Researcher: The target is a putative acetyltransferase from Pseudomonadota: MRLREGTAADAKACAALFTAAVHGLAGQHYDSAQRHAWAPLTPDITFWQQRLAGLQVLLAEDASGLLGFIGYAQDGHIDMLFCAPRVARRAVASALYREAETRLRQRGVERLCTEASLLAQPFFLRQGFTSDAREEVERAGVRLPRYRMSKMLD

The starting design is an 89-residue minibinder: MFFSPDGPALLEARLLKVEPATPSRRRVRLRFRGRAPGEPPRDSETTLVVTEEEYAALEAALRAFDGNPAKAAALKRVLRNLYARNYPA

Co-folded model of the target and the binder:
């Protein structure tokens, strides 16, 4: 497994991985209508290109392809973290997160925050985040619960 | 879908609160009222985290809508894009 920087050129691969992760992994927390509202089966690649271009992106890869990705802002907002189904997800997620955290510390960032899905919350708790609030987002006519989470750096 | 072109009529949309989330992001709370044919109006609220550019687009679309269901298309388009971006890992 190796890490590299991603760009908008990686949009198709990231969109496909995101879609597979939501539909393959989130079923214990979200019903089918919620999963389809979150991750449409036909992703909007132009939207993904624009979203990735606005973020710092790290990809985890091996010989089989993309294993996971993280997208974050230089001010400490973690926008996305997704891993492929059927990989060593804890190791992949930890490697992505730790590299992002290292880079953010080097920039002098003092606080990280994210709006974590129910699936991702246990991962962020293990990284030392706290759950500051529960909130809901409405998309495509369905309500999706999530957690507002933060972590103080040093 | 509440914000699809063929979805319920959007009767109201209001920005309830704006607060900092990070130096480059705002957290906004919004309230909507919509009506599907043959049903009573339904209210909903949501919280989004948006960039400054997204906030400007949202504010402009809310102003153009001005509570007029016939002018909701741009606002619905902006909201669909904002919702897509606010589902973190």
């Amino acid at each position: 497994m190796r890490l590299r920087e991603g760009t908008a050129a990686d949009a198709k691969a990231c969109a496909a991985l995101f879609t597979a992760a939501v539909h393959g992994l989130a079923g214990q927390h979200y019903d089918s209508a919620q999963r389809h509202a979150w991750a449409p089966l036909t992703p909007d690649i132009t939207f993904w290109q624009q979203r990735l271009a606005g973020l710092q992106v790290l990809l985890a890869e091996d010989a089989s392809g993309l294993l996971g990705f993280i997208g974050y802002a230089q001010d400490g907002h973690i926008d996305m973290l997704f891993c492929a189904p059927r990989v060593a997800r804890r190791a992949v997620a930890s490697a992505l997160y730790r590299e992002a955290e290292t880079r953010l510390r080097q920039r002098g960032v003092e606080r990280l925050c994210t709006e974590a899905s129910l699936l991702a919350q246990p991962f962020f708790l293990r990284q030392g985040f706290t759950s500051d609030a529960r909130e809901e987002v409405e998309r495509a006519g369905v309500r999706l619960p999530r957690y507002r989470m933060s972590k103080m750096l040093d | 879908m509440f914000f699809s072109p063929d979805g319920p009529a959007l009767l109201e949309a209001r920005l309830l609160k704006v607060e900092p989330a990070t130096p480059s992001r705002r957290r906004v709370r919004l309230r909507f009222r919509g009506r599907a044919p043959g049903e009573p109006p339904r209210d909903s609220e949501t919280t989004l985290v948006v960039t400054e550019e997204e906030y400007a687009a949202l504010e402009a679309a809310l102003r153009a809508f001005d509570g007029n269901p016939a002018k909701a298309a741009a606002l619905k388009r902006v909201l669909r894009n904002l919702y897509a971006r606010n589902y973190p890992a």

How does it sit?

Modeller: The model cannot place it on the target with confidence. Every structure and every effect on binding here comes from computation, not experiment. Each round is compared with the parent sequence, the best design so far.

Researcher: What does F2->D do, in the binder's opening loop?

Modeller: Predicted binding is greatly improved, and this becomes the parent sequence. The binder now has a defined pose, with D2 against target A140. That contact alone does not explain so large a gain.

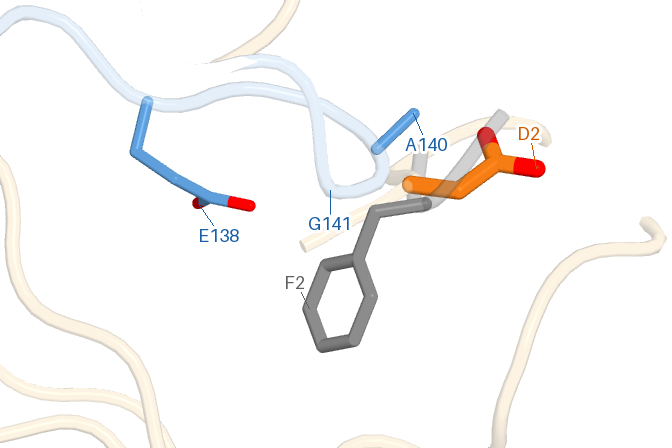
F2->D near target E138, A140 and G141, with the old side chain gray, the new one orange and target residues blue. Throughout, dashed lines are the polar contacts of just the one model drawn; the description keeps to bonds found in a majority of the models.

Researcher: And R25->N, in the second strand?

Modeller: The design is far less likely to bind, by the model. R25 forms a salt bridge with target D79 and both packs against and hydrogen-bonds to target H77. With the shorter, neutral asparagine, no reliable pose remains.

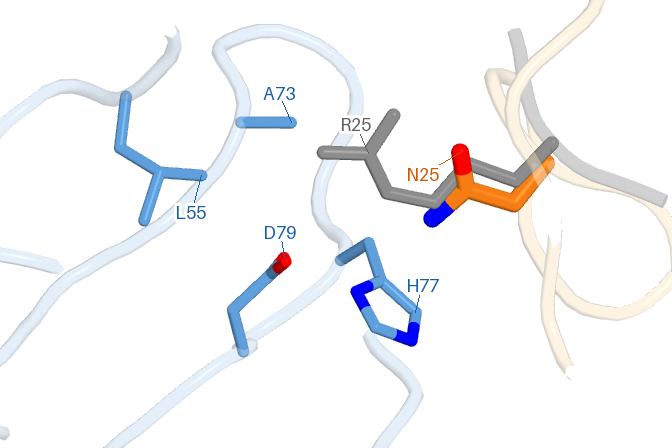
R25->N laid onto the earlier pose, near target H77 and D79.

Researcher: What about R25->Y?

Modeller: Predicted binding is again greatly reduced, and the placement is uncertain. Tyrosine can pack and hydrogen-bond but cannot make the salt bridge, so both replacements suggest that arginine's charge and reach matter.

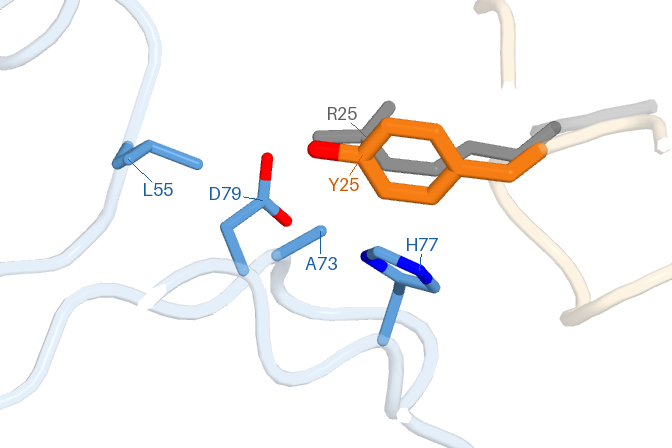
R25->Y laid onto the earlier pose, near target H77 and D79.

Researcher: How do Y87->A and A89->I fare together, in the binder's tail?

Modeller: They reduce predicted binding. A87 still touches target W38 and R139, while I89 keeps the backbone hydrogen bonds to target E115 and S117 and adds packing around I78, M80 and F124. Binder Y83, however, loses its contact with target V137 and its bond to E138. Neither replacement can be blamed alone.

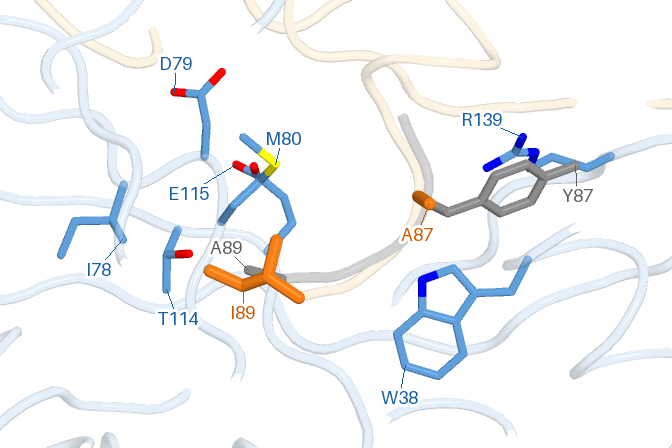
Y87->A and A89->I with target W38, I78, M80, E115 and R139.

Researcher: And Y83->V, in the second helix?

Modeller: Predicted binding is essentially unchanged, so the parent sequence stays. Tyrosine lies along target V137, E138 and R139, hydrogen-bonding to the E138 backbone. Valine keeps only the R139 contact, while binder E45 gains a backbone hydrogen bond to target R143. The ring seems dispensable.

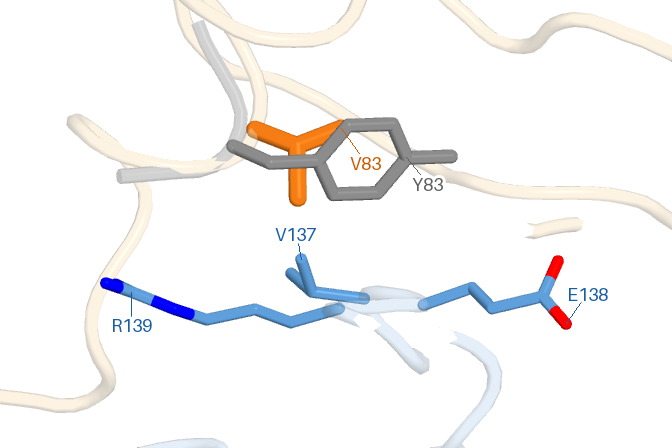
Y83->V beside target V137, E138 and R139.

Researcher: What happens with R27->K, in the second strand?

Modeller: Binding becomes far less likely, by the model. R27 makes salt bridges with target E115 and E135 and rests against R148 despite their like charges. Lysine yields no dependable pose. Since it is also positive, arginine's broad, flat guanidinium group is probably what suits this site.

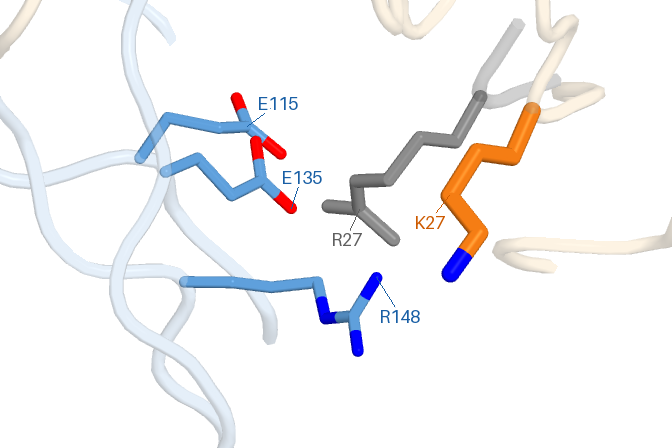
R27->K with target E115, E135 and R148.

Researcher: And A84->Y, in the second helix?

Modeller: Predicted binding is reduced. Alanine touches target F47; tyrosine keeps that, reaches target D44 and R139, and hydrogen-bonds to the D44 backbone. These added contacts do not explain the decline.

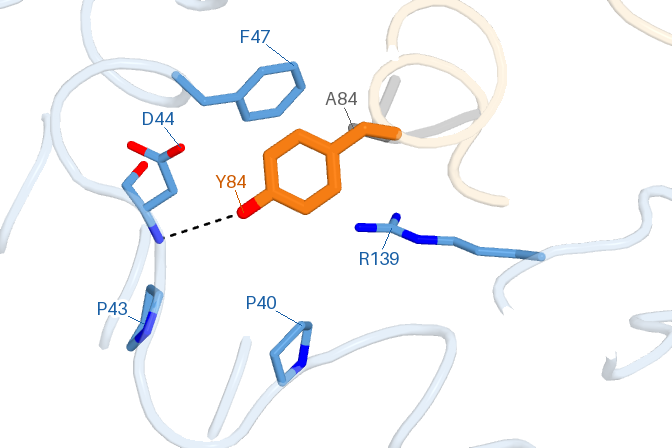
A84->Y near target D44, F47 and R139.

Researcher: What about P88->S with A89->Q, in the tail?

Modeller: That pair greatly reduces predicted binding. Proline rests against target W38, S117 and R146, whereas serine bonds to the target backbone at D79 and E115. Q89 gains packing around target M80 and F82 but loses the backbone pairing with E115. Binder T47 also loses its pairing with target E136. The tail seems to be reseated, perhaps for lack of proline's rigidity, though the effects cannot be separated.

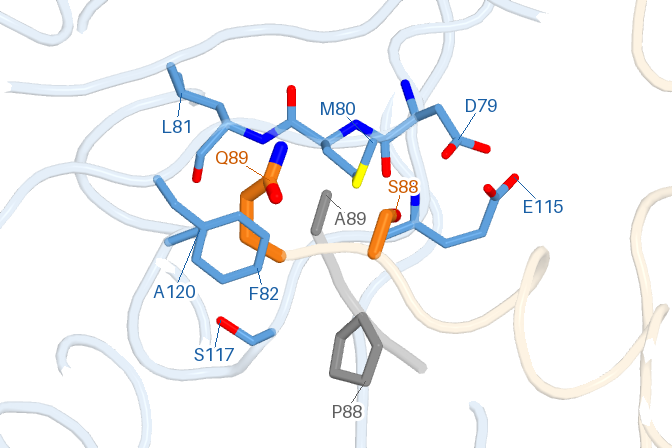
P88->S and A89->Q among target D79, M80, F82, E115 and S117.

Researcher: And D2->L?

Modeller: The model makes this design far less likely to bind. Aspartate sits against target A140, while leucine leaves the pose unresolved, as phenylalanine does. Large hydrophobic side chains appear unsuited to this position.

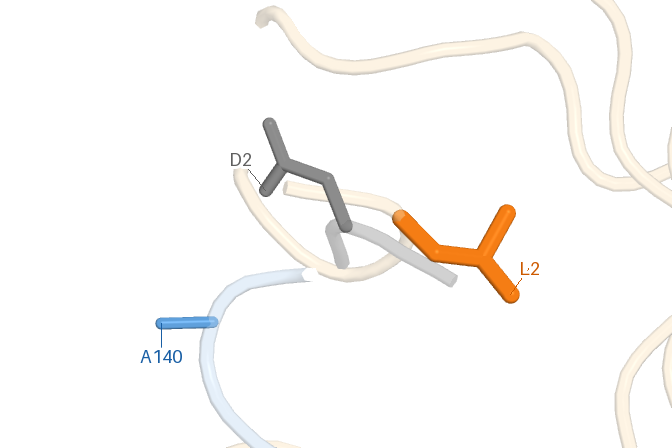
D2->L beside target A140.

Researcher: What do S24->K, in the loop before the second strand, and Y83->A do together?

Modeller: Predicted binding is improved, and both enter the parent sequence. K24 trades serine's side-chain hydrogen bond to target D75 for packing, keeping the backbone bond; its charge may suit that acidic neighbour. A83 retains only the contact with target R139. Binder S44 and E45 gain hydrogen bonds to target E138 and R143, respectively. The credit belongs to the pair.

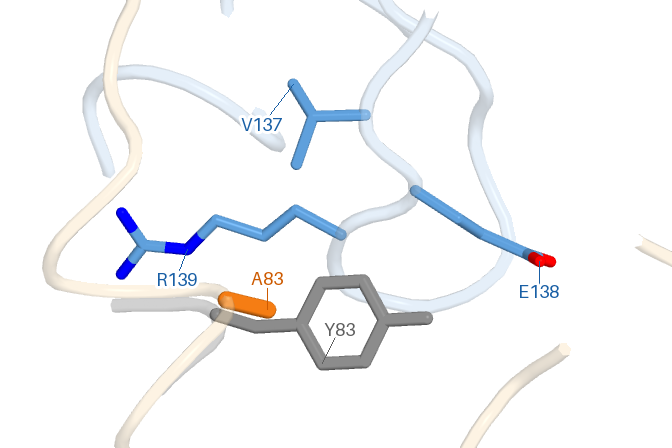
Y83->A beside target V137, E138 and R139.

Researcher: And D2->T with P88->T?

Modeller: Predicted binding falls sharply. T2 packs against target A140, which D2 only grazes in this parent sequence. T88 leaves proline's place by target W38 and R146 and makes the backbone bonds to E115 and S117 that binder A89 makes in the parent sequence. Binder T47 again loses its pairing with target E136. A slipped tail is a plausible cause, but T2 may contribute.

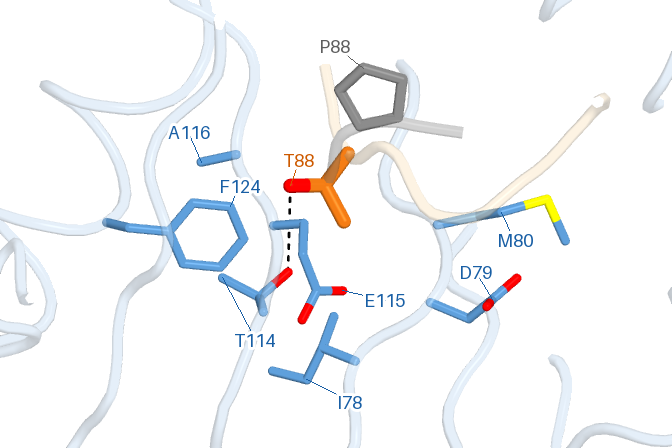
P88->T, with the old binder laid onto the new pose, near target I78, M80, T114 and E115.

Researcher: What about Y87->G?

Modeller: The design is more likely to bind, by the model, and becomes the parent sequence. Tyrosine contacts target F18, W38, F47 and R51 and hydrogen-bonds to R139. Glycine merely brushes the target, while binder P88 gains packing against target L144. Glycine's backbone freedom may help the tail settle, though the contacts do not establish that.

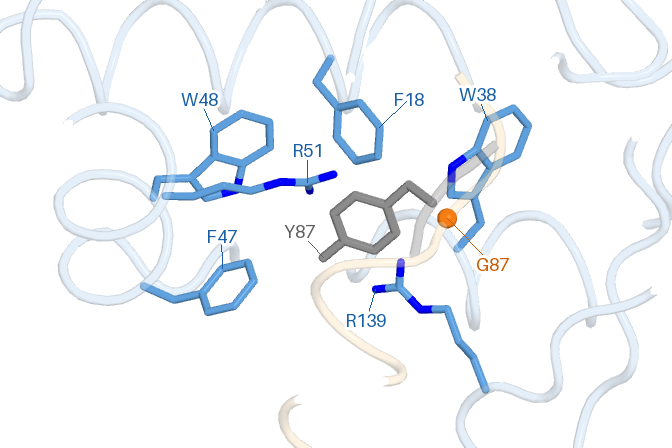
Y87->G among target F18, W38, F47, R51 and R139.

Researcher: And E19->V, in the first strand?

Modeller: There is a large drop in predicted binding. E19 forms a salt bridge with target R148, but valine finds no lasting contact. The pose shifts, and binder A21 and T22 lose hydrogen bonds to target R111 and D75. The salt bridge probably holds this strand in position.

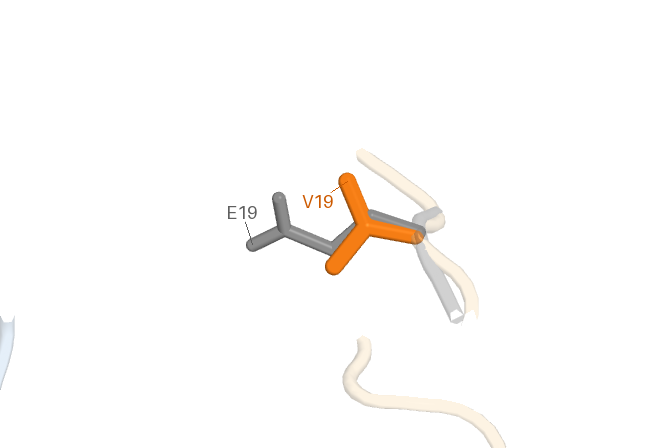
E19->V, with the old binder laid onto the new pose and no target residue close enough to draw.

Researcher: How about T22->N in that strand, with N86->L in the tail?

Modeller: Predicted binding is greatly reduced. T22 hydrogen-bonds to target D75, and binder N86 to target R146. Their replacements offer only packing, N22 against target C113 and L86 against target W38, R139 and L144. The binder moves, and its R27 loses the salt bridge to target E115. Either lost polar anchor could be responsible.

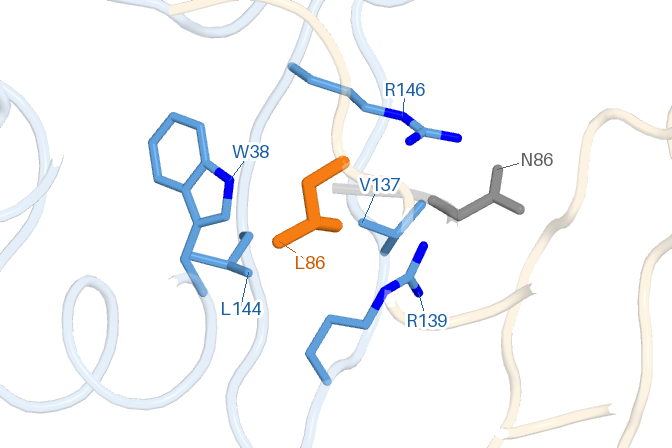
N86->L near target W38, R139, L144 and R146.

Researcher: And A89->N?

Modeller: Binding is about as likely as before, by the model, so the parent sequence keeps alanine. Asparagine preserves the backbone bonds to target E115 and S117, adding hydrogen bonds to L81 and T114 and packing against D79, M80 and F124. The backbone seems to matter more here than extra side-chain contacts.

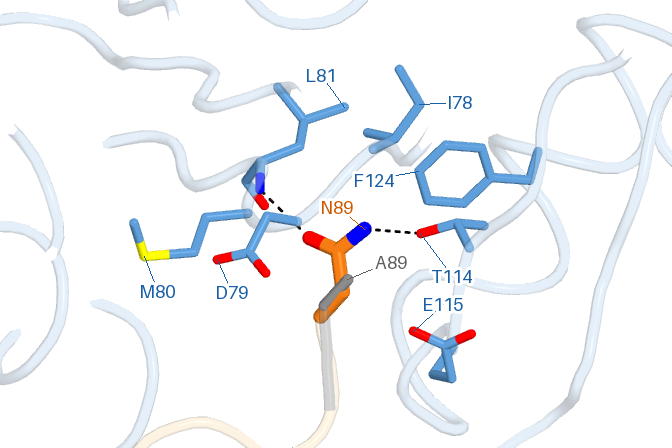
A89->N among target D79, M80, L81, T114 and F124.

Researcher: What does A83->D do?

Modeller: It makes binding far less likely, by the model. Alanine's packing against target R139 gives way to a backbone hydrogen bond, and binder N86 loses its side-chain bond to target R146. Tyrosine, valine and alanine all pack against that R139, so an uncharged surface may fit better, especially with acidic target E138 nearby.

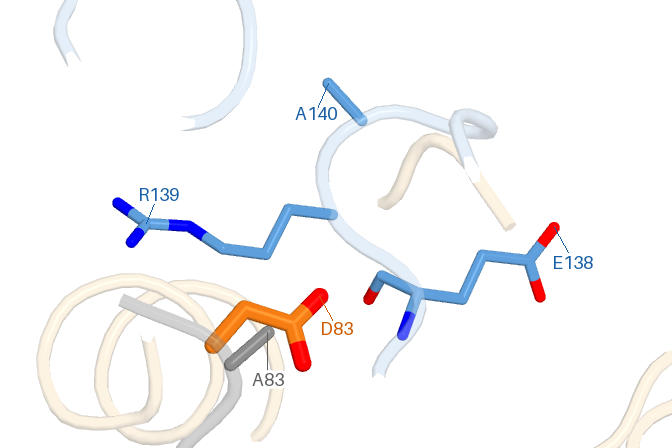
A83->D beside target E138, R139 and A140.

Researcher: And K24->E with N86->Y?

Modeller: Predicted binding is greatly reduced. E24 keeps lysine's contacts with target D75 but brings like charges together. Y86 exchanges the hydrogen bonds to target R146 for packing against W38 and R139 and a backbone bond to R51, while binder P88 loses contact with target W38. Repulsion and the lost bonds may both contribute.

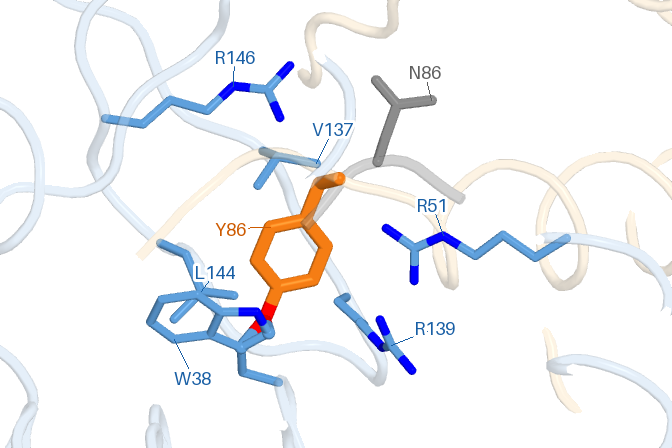
N86->Y near target W38, R51, R139 and R146.

Researcher: Which design is best overall?

Modeller: The one carrying F2->D, S24->K, Y83->A and Y87->G. It has a confident predicted interface and is far more likely to bind than the start, by the model.

Its sequence is: MDFSPDGPALLEARLLKVEPATPKRRRVRLRFRGRAPGEPPRDSETTLVVTEEEYAALEAALRAFDGNPAKAAALKRVLRNLAARNGPA

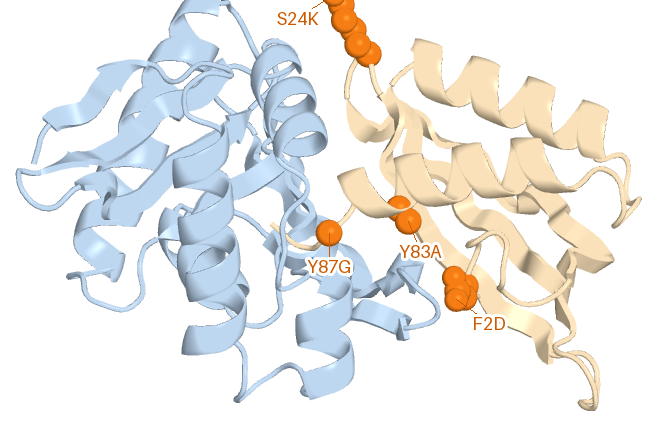
The whole final complex, with the target pale blue, the binder pale orange and side chains that differ from the start as orange spheres.

Researcher: What does this target want from a binder?

Modeller: The predictions favor matched charges on the binder's strands: E19 facing target R148, R27 bridging target E115 and E135, and R25 against target H77, paired with D79 or, in the final design, D75. They favor aspartate at binder position 2, glycine at 87, alanine at 84 and an uncharged residue at 83, with K24 and A83 supported as a pair.

The best designs also keep backbone pairing from binder T47 to target E136 and from binder A89 to target E115 and S117. The binder's hydrogen-bonding T22 and N86 and rigid P88 look worth keeping, although that evidence comes from paired replacements.

The predictions disfavor large hydrophobic residues at binder position 2, neutral ones at 19 or 25, lysine at 27, aspartate at 83 and tyrosine at 84. Extra side-chain contacts at 84 or 89 bring no predicted gain.